# Reading the interface of a minibinder and a CGNR zinc finger protein

The target was a CGNR zinc finger domain-containing protein from Micrococcales.

Target sequence, possibly a single domain of the protein: MAEQHWRTVEGLVLPQPVARHPALELVNTFSGWDGAHASDYLVSFDHLAVLAADVGLLPEHDVARLRRAASRQPEVAEAALDRARTVRAVVRAAVLDPGDAEAVGQLGVATQSAAPTVELVPGHPARWVVGGITAEHLDRPADAFAWAAADLVTRPEVASVRSCPGLGCGWVFLDPTGRRRWCSMRWCGNRAKVRAHAERRRTAERRR

Starting minibinder: QELTDEEKKLLESVKSAARWEFDNLMVKQQTGEGDFEEVKEAMKELKKGMTPKNQELVILAFTEIGKEKFGEDVLNN

The predicted pose of the binder on its target:
């Protein structure tokens, strides 16, 4: 079966998880970071909350509570979603250039509401959980993604973060081996091969 | 009948997939590649396991995005 750019989770369409890190999967809810062909999977608070559970940042039970709270507070939910979209852009900038004082500073500000609520939870491995004292704080998903991103940028592995050069893409991913160029060979990789072949044919025709 | 809140979310969610599929096709067509059947196959894959009503929302979403991007109903012909 062909693998689509998207997948269905709990009846919602979300991007395929190709980034190999939860914080980067938030970035990949948007395509068109280069300014072309904009597409945004974060079309509701429910998409944001379901993503946070799917990538393992929040417990599913807590996400179910957040979704019920959001349905009772649609304006607060929309504001939380807007903040998550802002955090998404901040995360992208910081992971692509951890030496950029402005980008890293903005990420630091984004984590300030998360920091007093962070708990270390046992497991294999143990993990951080953001917002342990209230499961109905609608900024909790964005806080969790910001915290995960801050954790990533303090690690040596952030040096392996790459962005996809595909037209209308700009997705990010960990590339520790240095051998990965595209978000996926099935999408941006294939399109680049097709464009390069067509351009070689047009160049050959012009020379005739 | 009016769409439920859940159906409205599904409709907007499916439009995200449709935009990507049609944009991907448009890039391919710039080089003489790409076929509307590729979008129809993606739509068919998305509809798998859905109720008939939700399948109609998928069709509606892909039809609307196709008209937005190509100026006409490209999925019926």
């Amino acid at each position: 079966m062909a693998e689509q750019h998207w997948r269905t989770v709990e009846g919602l369409v979300l991007p395929q998880p190709v980034a190999r890190h939860p914080a980067l999967e938030l970035v990949n809810t948007f395509s068109g970071w280069d300014g072309a062909h904009a597409s945004d999977y974060l079309v509701s608070f429910d998409h944001l909350a379901v993503l946070a559970a799917d990538v393992g940042l929040l417990p599913e039970h807590d996400v179910a509570r957040l979704r019920r709270a959001a349905s009772r507070q649609p304006e607060v939910a929309e504001a939380a979603l807007d903040r998550a979209r802002t955090v998404r852009a901040v995360v992208r900038a910081a992971v692509l250039d951890p030496g950029d004082a402005e980008a890293v500073g903005q990420l630091g500000v984004a984590t300030q509401s998360a920091a007093p609520t962070v708990e270390l939870v046992p497991g294999h491995p143990a993990r951080w959980v953001v917002g342990g004292i209230t499961a109905e704080h609608l900024d909790r998903p964005a806080d969790a993604f910001a915290w995960a991103a801050a954790d990533l940028v303090t690690r040596p592995e952030v040096a392996s973060v790459r962005s996809c050069p595909g037209l209308g893409c700009g997705w990010v991913f960990l590339d520790p081996t240095g051998r990965r160029r595209w978000c996926s060979m099935r999408w941006c990789g294939n399109r680049a091969k097709v464009r390069a072949h067509a351009e070689r044919r047009r160049t050959a025709e012009r020379r005739r | 009948q009016e769409l439920t809140d859940e159906e409205k979310k599904l409709l907007e969610s499916v439009k995200s997939a449709a935009r990507w599929e049609f944009d991907n096709l448009m890039v391919k067509q710039q080089t003489g590649e790409g076929d509307f059947e590729e979008v129809k196959e993606a739509m068919k894959e998305l509809k798998k396991g859905m109720t008939p009503k939700n399948q109609e929302l998928v069709i509606l979403a892909f039809t609307e995005i196709g008209k937005e991007k190509f100026g006409e109903d490209v999925l019926n012909n």

All structures and binding effects described here were predicted by computation, and none was measured.

## Around target W6 and the helix bearing R191

The first round paired the binder substitutions A17K and E33D, and predicted binding was greatly reduced. In the starting design, A17 on helix 1 lay against target W6, and E33 in the following loop touched target V194. The variant could not be placed reliably. A long, charged lysine may not have fitted where alanine did, but the two effects could not be separated. The starting design remained the template, the best design so far on which each round was built.

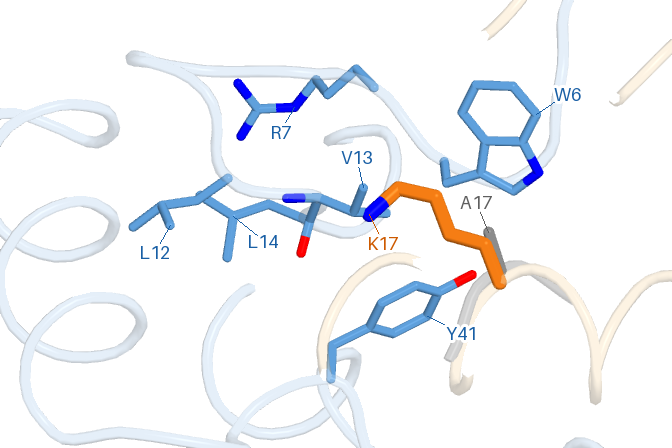
A17K is overlaid on the earlier pose near target W6, V13 and Y41, with the old side chain gray, the new one orange and target residues blue. Only one of the repeated predictions is pictured each time, with dashes for its possible hydrogen bonds; some don't hold up in repeat predictions, and the text doesn't count them.

L10D with L46I scored far below the template. Binder L10 on helix 1 had only grazed target G11, while L46 on helix 2 had rested on target W6. No dependable complex emerged to explain the loss. Aspartate and isoleucine both suit helices less well than leucine, so either could have contributed.

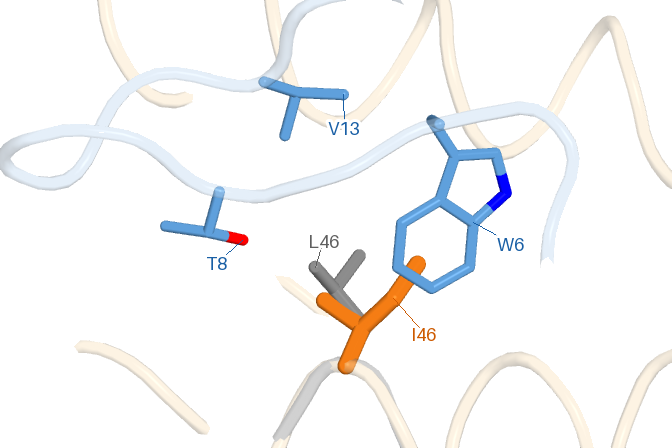
L46I is overlaid on the earlier pose beside target W6, T8 and V13.

Combining V27N and E33P left predicted binding essentially unchanged, and the template was kept. V27 on binder helix 1 had nestled among target H37, L167 and R191. Asparagine kept the latter two contacts and hydrogen-bonded to the L167 backbone, while its own backbone bonded to target R195. Proline lost the contact with target V194, and binder T31 and E45 let go of target R195 and Q4, respectively. New hydrogen bonds may have offset the lost packing.

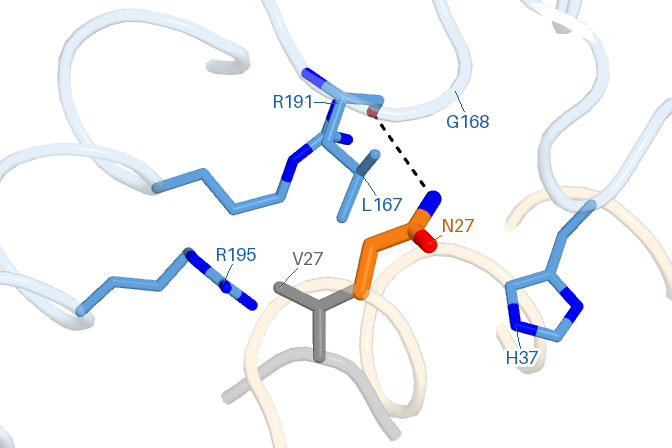
V27N is shown among target H37, L167, R191 and R195.

With L46W alone, the modelled interaction got much weaker. The binder adopted a different pose, in which residue 46 had left target W6 for R191, V194 and R195. The space beside W6 probably could not accommodate a second bulky indole ring.

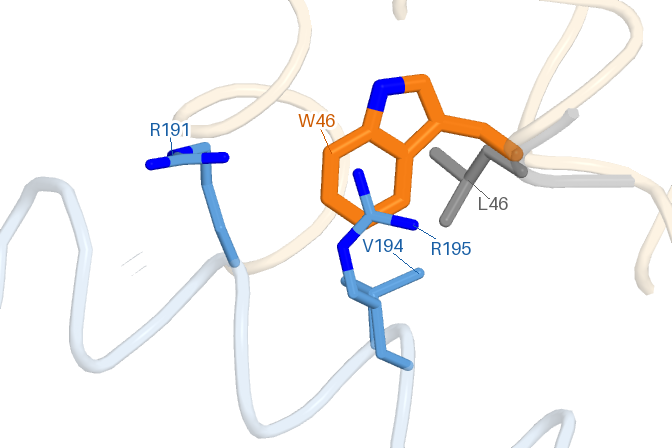
L46W appears beside target R191, V194 and R195, with the old binder superimposed on the new pose.

## Helix 1, from target H5 to D46

The variant carrying W20F and T31Q was a far poorer predicted binder. Binder W20 had lain against target H5 and W187 and hydrogen-bonded to H5. Phenylalanine kept both neighbors but, lacking the ring NH, lost the bond. Glutamine touched target R195 as threonine had. The missing bond was a plausible cause, although neither substitution was tested alone.

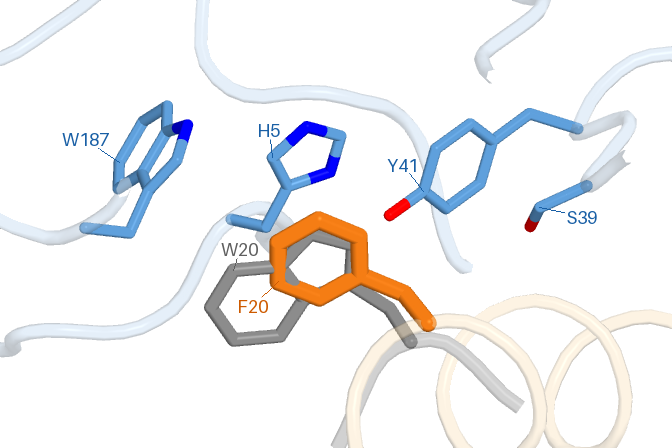
W20F is shown with target H5, S39, Y41 and W187.

Next came K9F, for which predicted affinity was much lower. Binder K9, early in helix 1, had leaned on target D46 and formed a salt bridge with it. Phenylalanine offered no charge to pair with that carboxylate, which may be partly why the variant found no convincing pose.

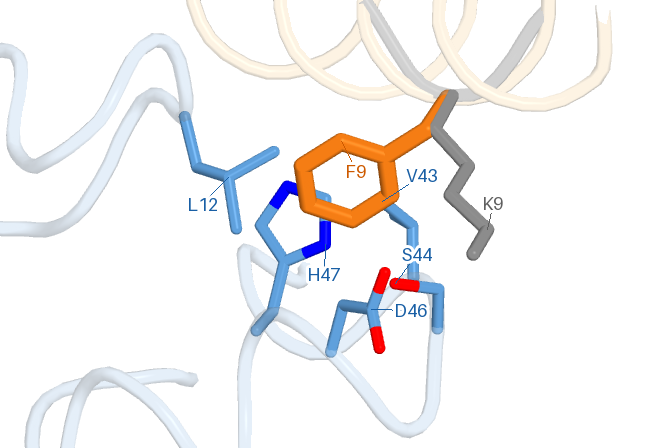
K9F is overlaid on the earlier pose near target V43, D46 and H47.

Reversing the same charge with K9E reduced predicted binding. The binder sat differently, and the glutamate had no consistent target partner. In the original pose it would have faced target D46, already close to the acidic binder E6. Both substitutions at this position suggested that the positive charge helped hold the helix in place.

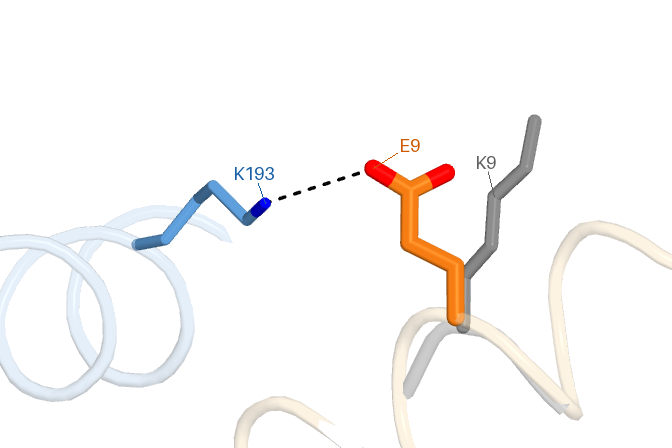
K9E is shown with target K193, with the old binder superimposed on the new pose.

A17V scored far below the template. Alanine's contact with target W6 gave way to a complex that could not be modelled with confidence. Valine adds just two methyl groups, but it branches close to the backbone and favors helices less, so the site appeared to tolerate little extra bulk.

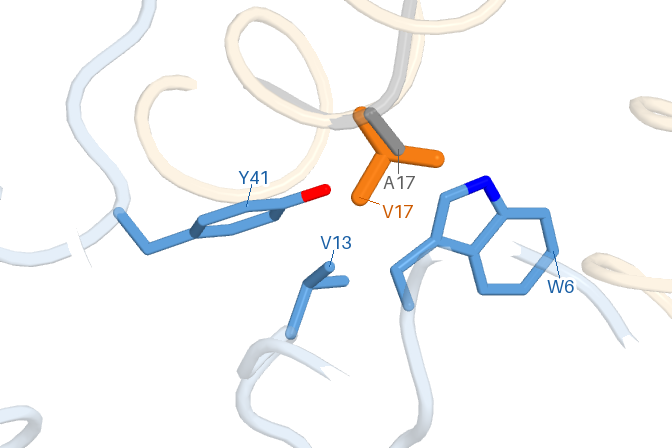
A17V is overlaid on the earlier pose among target W6, V13 and Y41.

Further along helix 1, N24L made the modelled interaction much weaker. Asparagine had lain against target R191, whereas leucine settled on target W187 and the pose shifted. Binder W20 and V27 gained contacts with target R191 and V194, respectively. However, binder K9 lost its salt bridge to target D46, S13 its hydrogen bond to target H47, and D23 its contact with target H37. The hydrophobic side chain may have drawn the helix away from its polar partners.

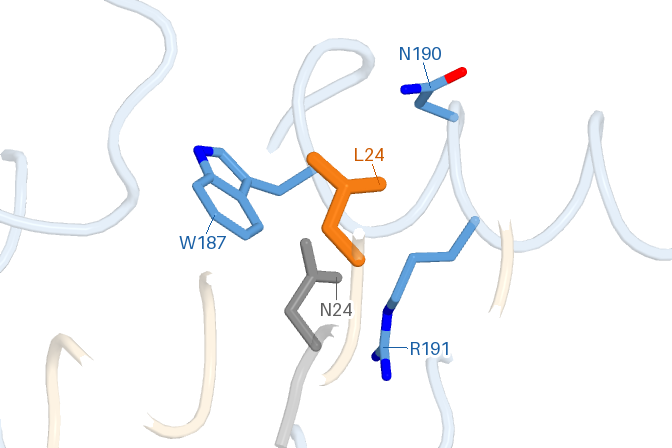
N24L is shown beside target W187, N190 and R191.

## The binder's loop and helix 2

Predicted affinity was lower when E33R and L46N were introduced together. Arginine still touched target V194, and asparagine still touched target W6. Binder T31 even gained a contact with V194, as did binder E45 with W6. The contacts did not explain the decline, though a polar amide may be a poorer partner than leucine for an aromatic ring.

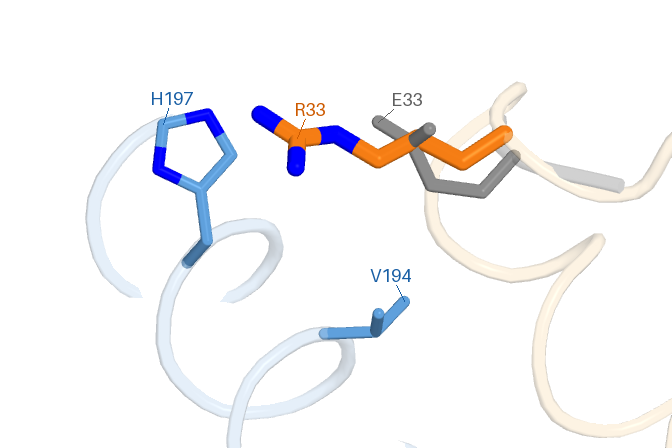
E33R is shown with target V194 and H197.

A42I, on helix 2, gave a poorer predicted binder. Alanine had scarcely reached target W6, and isoleucine packed against it. Elsewhere, binder T31, E33 and E45 lost their respective contacts with target R195, V194 and Q4. Filling one gap seemed to have loosened the fit at other points.

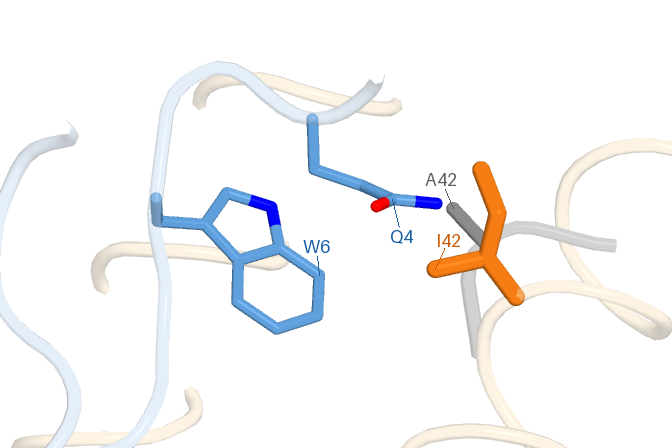
A42I is shown next to target Q4 and W6.

## Helix 1 and the loop, facing target R195, W6 and H37

T31E improved predicted binding and became the new template. At the end of helix 1, threonine had simply rested against target R195. Glutamate preserved that contact and added salt bridges to target R195 and R202. Its negative charge probably suited this arginine-rich surface, where the similarly sized but neutral glutamine had earlier provided only packing.

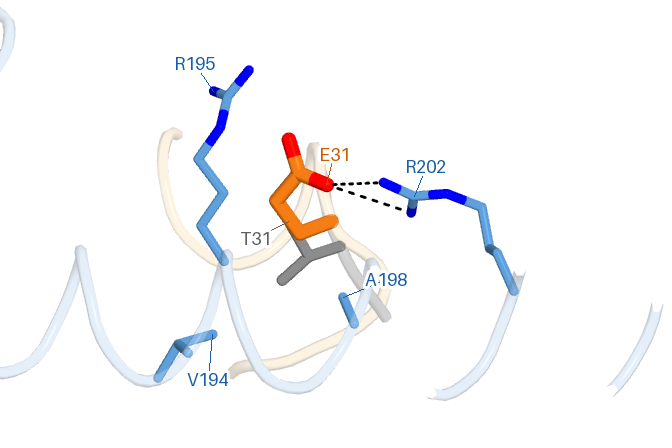
T31E is shown with target V194, R195, A198 and R202.

On the T31E template, A17F sharply reduced predicted binding. Where alanine had touched target W6, phenylalanine reached H5, W6, V13 and Y41, but with the binder in a different pose. As with lysine and valine, the likely reading was that the original arrangement had no room for a larger side chain.

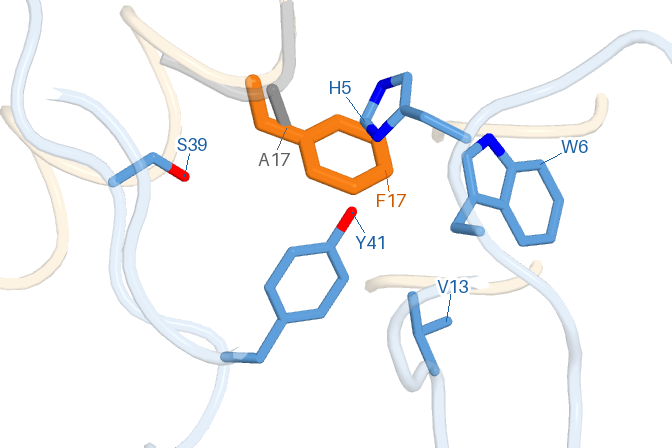
A17F appears among target H5, W6, V13 and Y41, with the old binder superimposed on the new pose.

The modelled interaction got stronger with D23S, which joined T31E in the template. On helix 1, aspartate had both touched and hydrogen-bonded to target H37, and serine retained only the packing in this round. Binder E45 gained a contact with target W6, while binder S16 lost its hydrogen bond to the backbone of target D40. These changes did not clearly account for the gain, although a small neutral side chain may have been easier to bury beside H37.

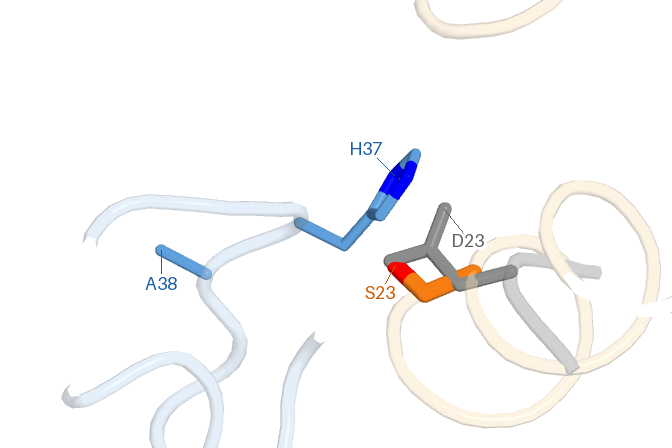
D23S is shown beside target H37 and A38.

E33N with M43R scored above that template, and both were kept. Asparagine only brushed target V194, where glutamate had packed, and neither methionine nor arginine at position 43 on helix 2 made lasting target contact. Binder A17 gained a contact with target V13, and binder E31 traded a salt bridge with target R202 for a renewed one with R195. The benefit may have been indirect and could not be assigned to either substitution.

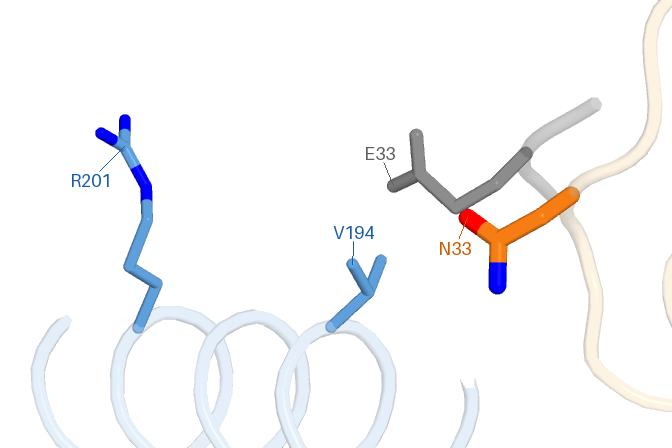
E33N is shown with target V194 and R201.

## The whole interface

The best design carried D23S, T31E, E33N and M43R. Its predicted affinity was far higher than that of the starting design, and its interface was modelled with confidence.

Final minibinder: QELTDEEKKLLESVKSAARWEFSNLMVKQQEGNGDFEEVKEARKELKKGMTPKNQELVILAFTEIGKEKFGEDVLNN

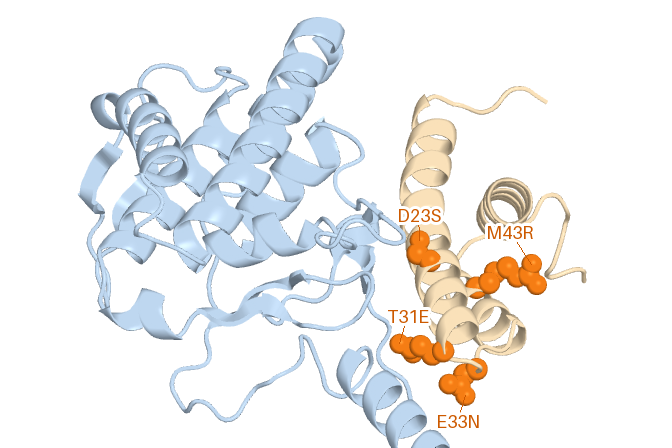
The final complex is shown with the target pale blue, the binder pale orange and the side chains changed by D23S, T31E, E33N and M43R as orange spheres.

The predictions favored a binder whose first helix carried most of the interface, with a complementary charge near each end: K9 facing target D46, and E31 facing target R195. Between them, they favored a very small side chain, A17, against target W6 and V13, and a hydrogen-bonding aromatic, W20, against target H5. Neutral polar residues suited positions 23 and 24, and in the final model S23 bonded to the backbone of target H37 and N24 to target R191.

Other contacts supported this core. Binder V27 lay among target H37, L167 and R191, although asparagine appeared tolerable there, and a medium-sized hydrophobic residue, L46, covered target W6. Binder S13 hydrogen-bonded to target H47 and the V13 backbone, and binder E21 to target W6, but neither position was varied.

The predictions argued against enlarging binder positions 17, 42 or 46 around target W6, removing the positive charge at position 9, or placing leucine at position 24. New contacts tended to lower predicted affinity when they came at the cost of the established pose and its polar pairings.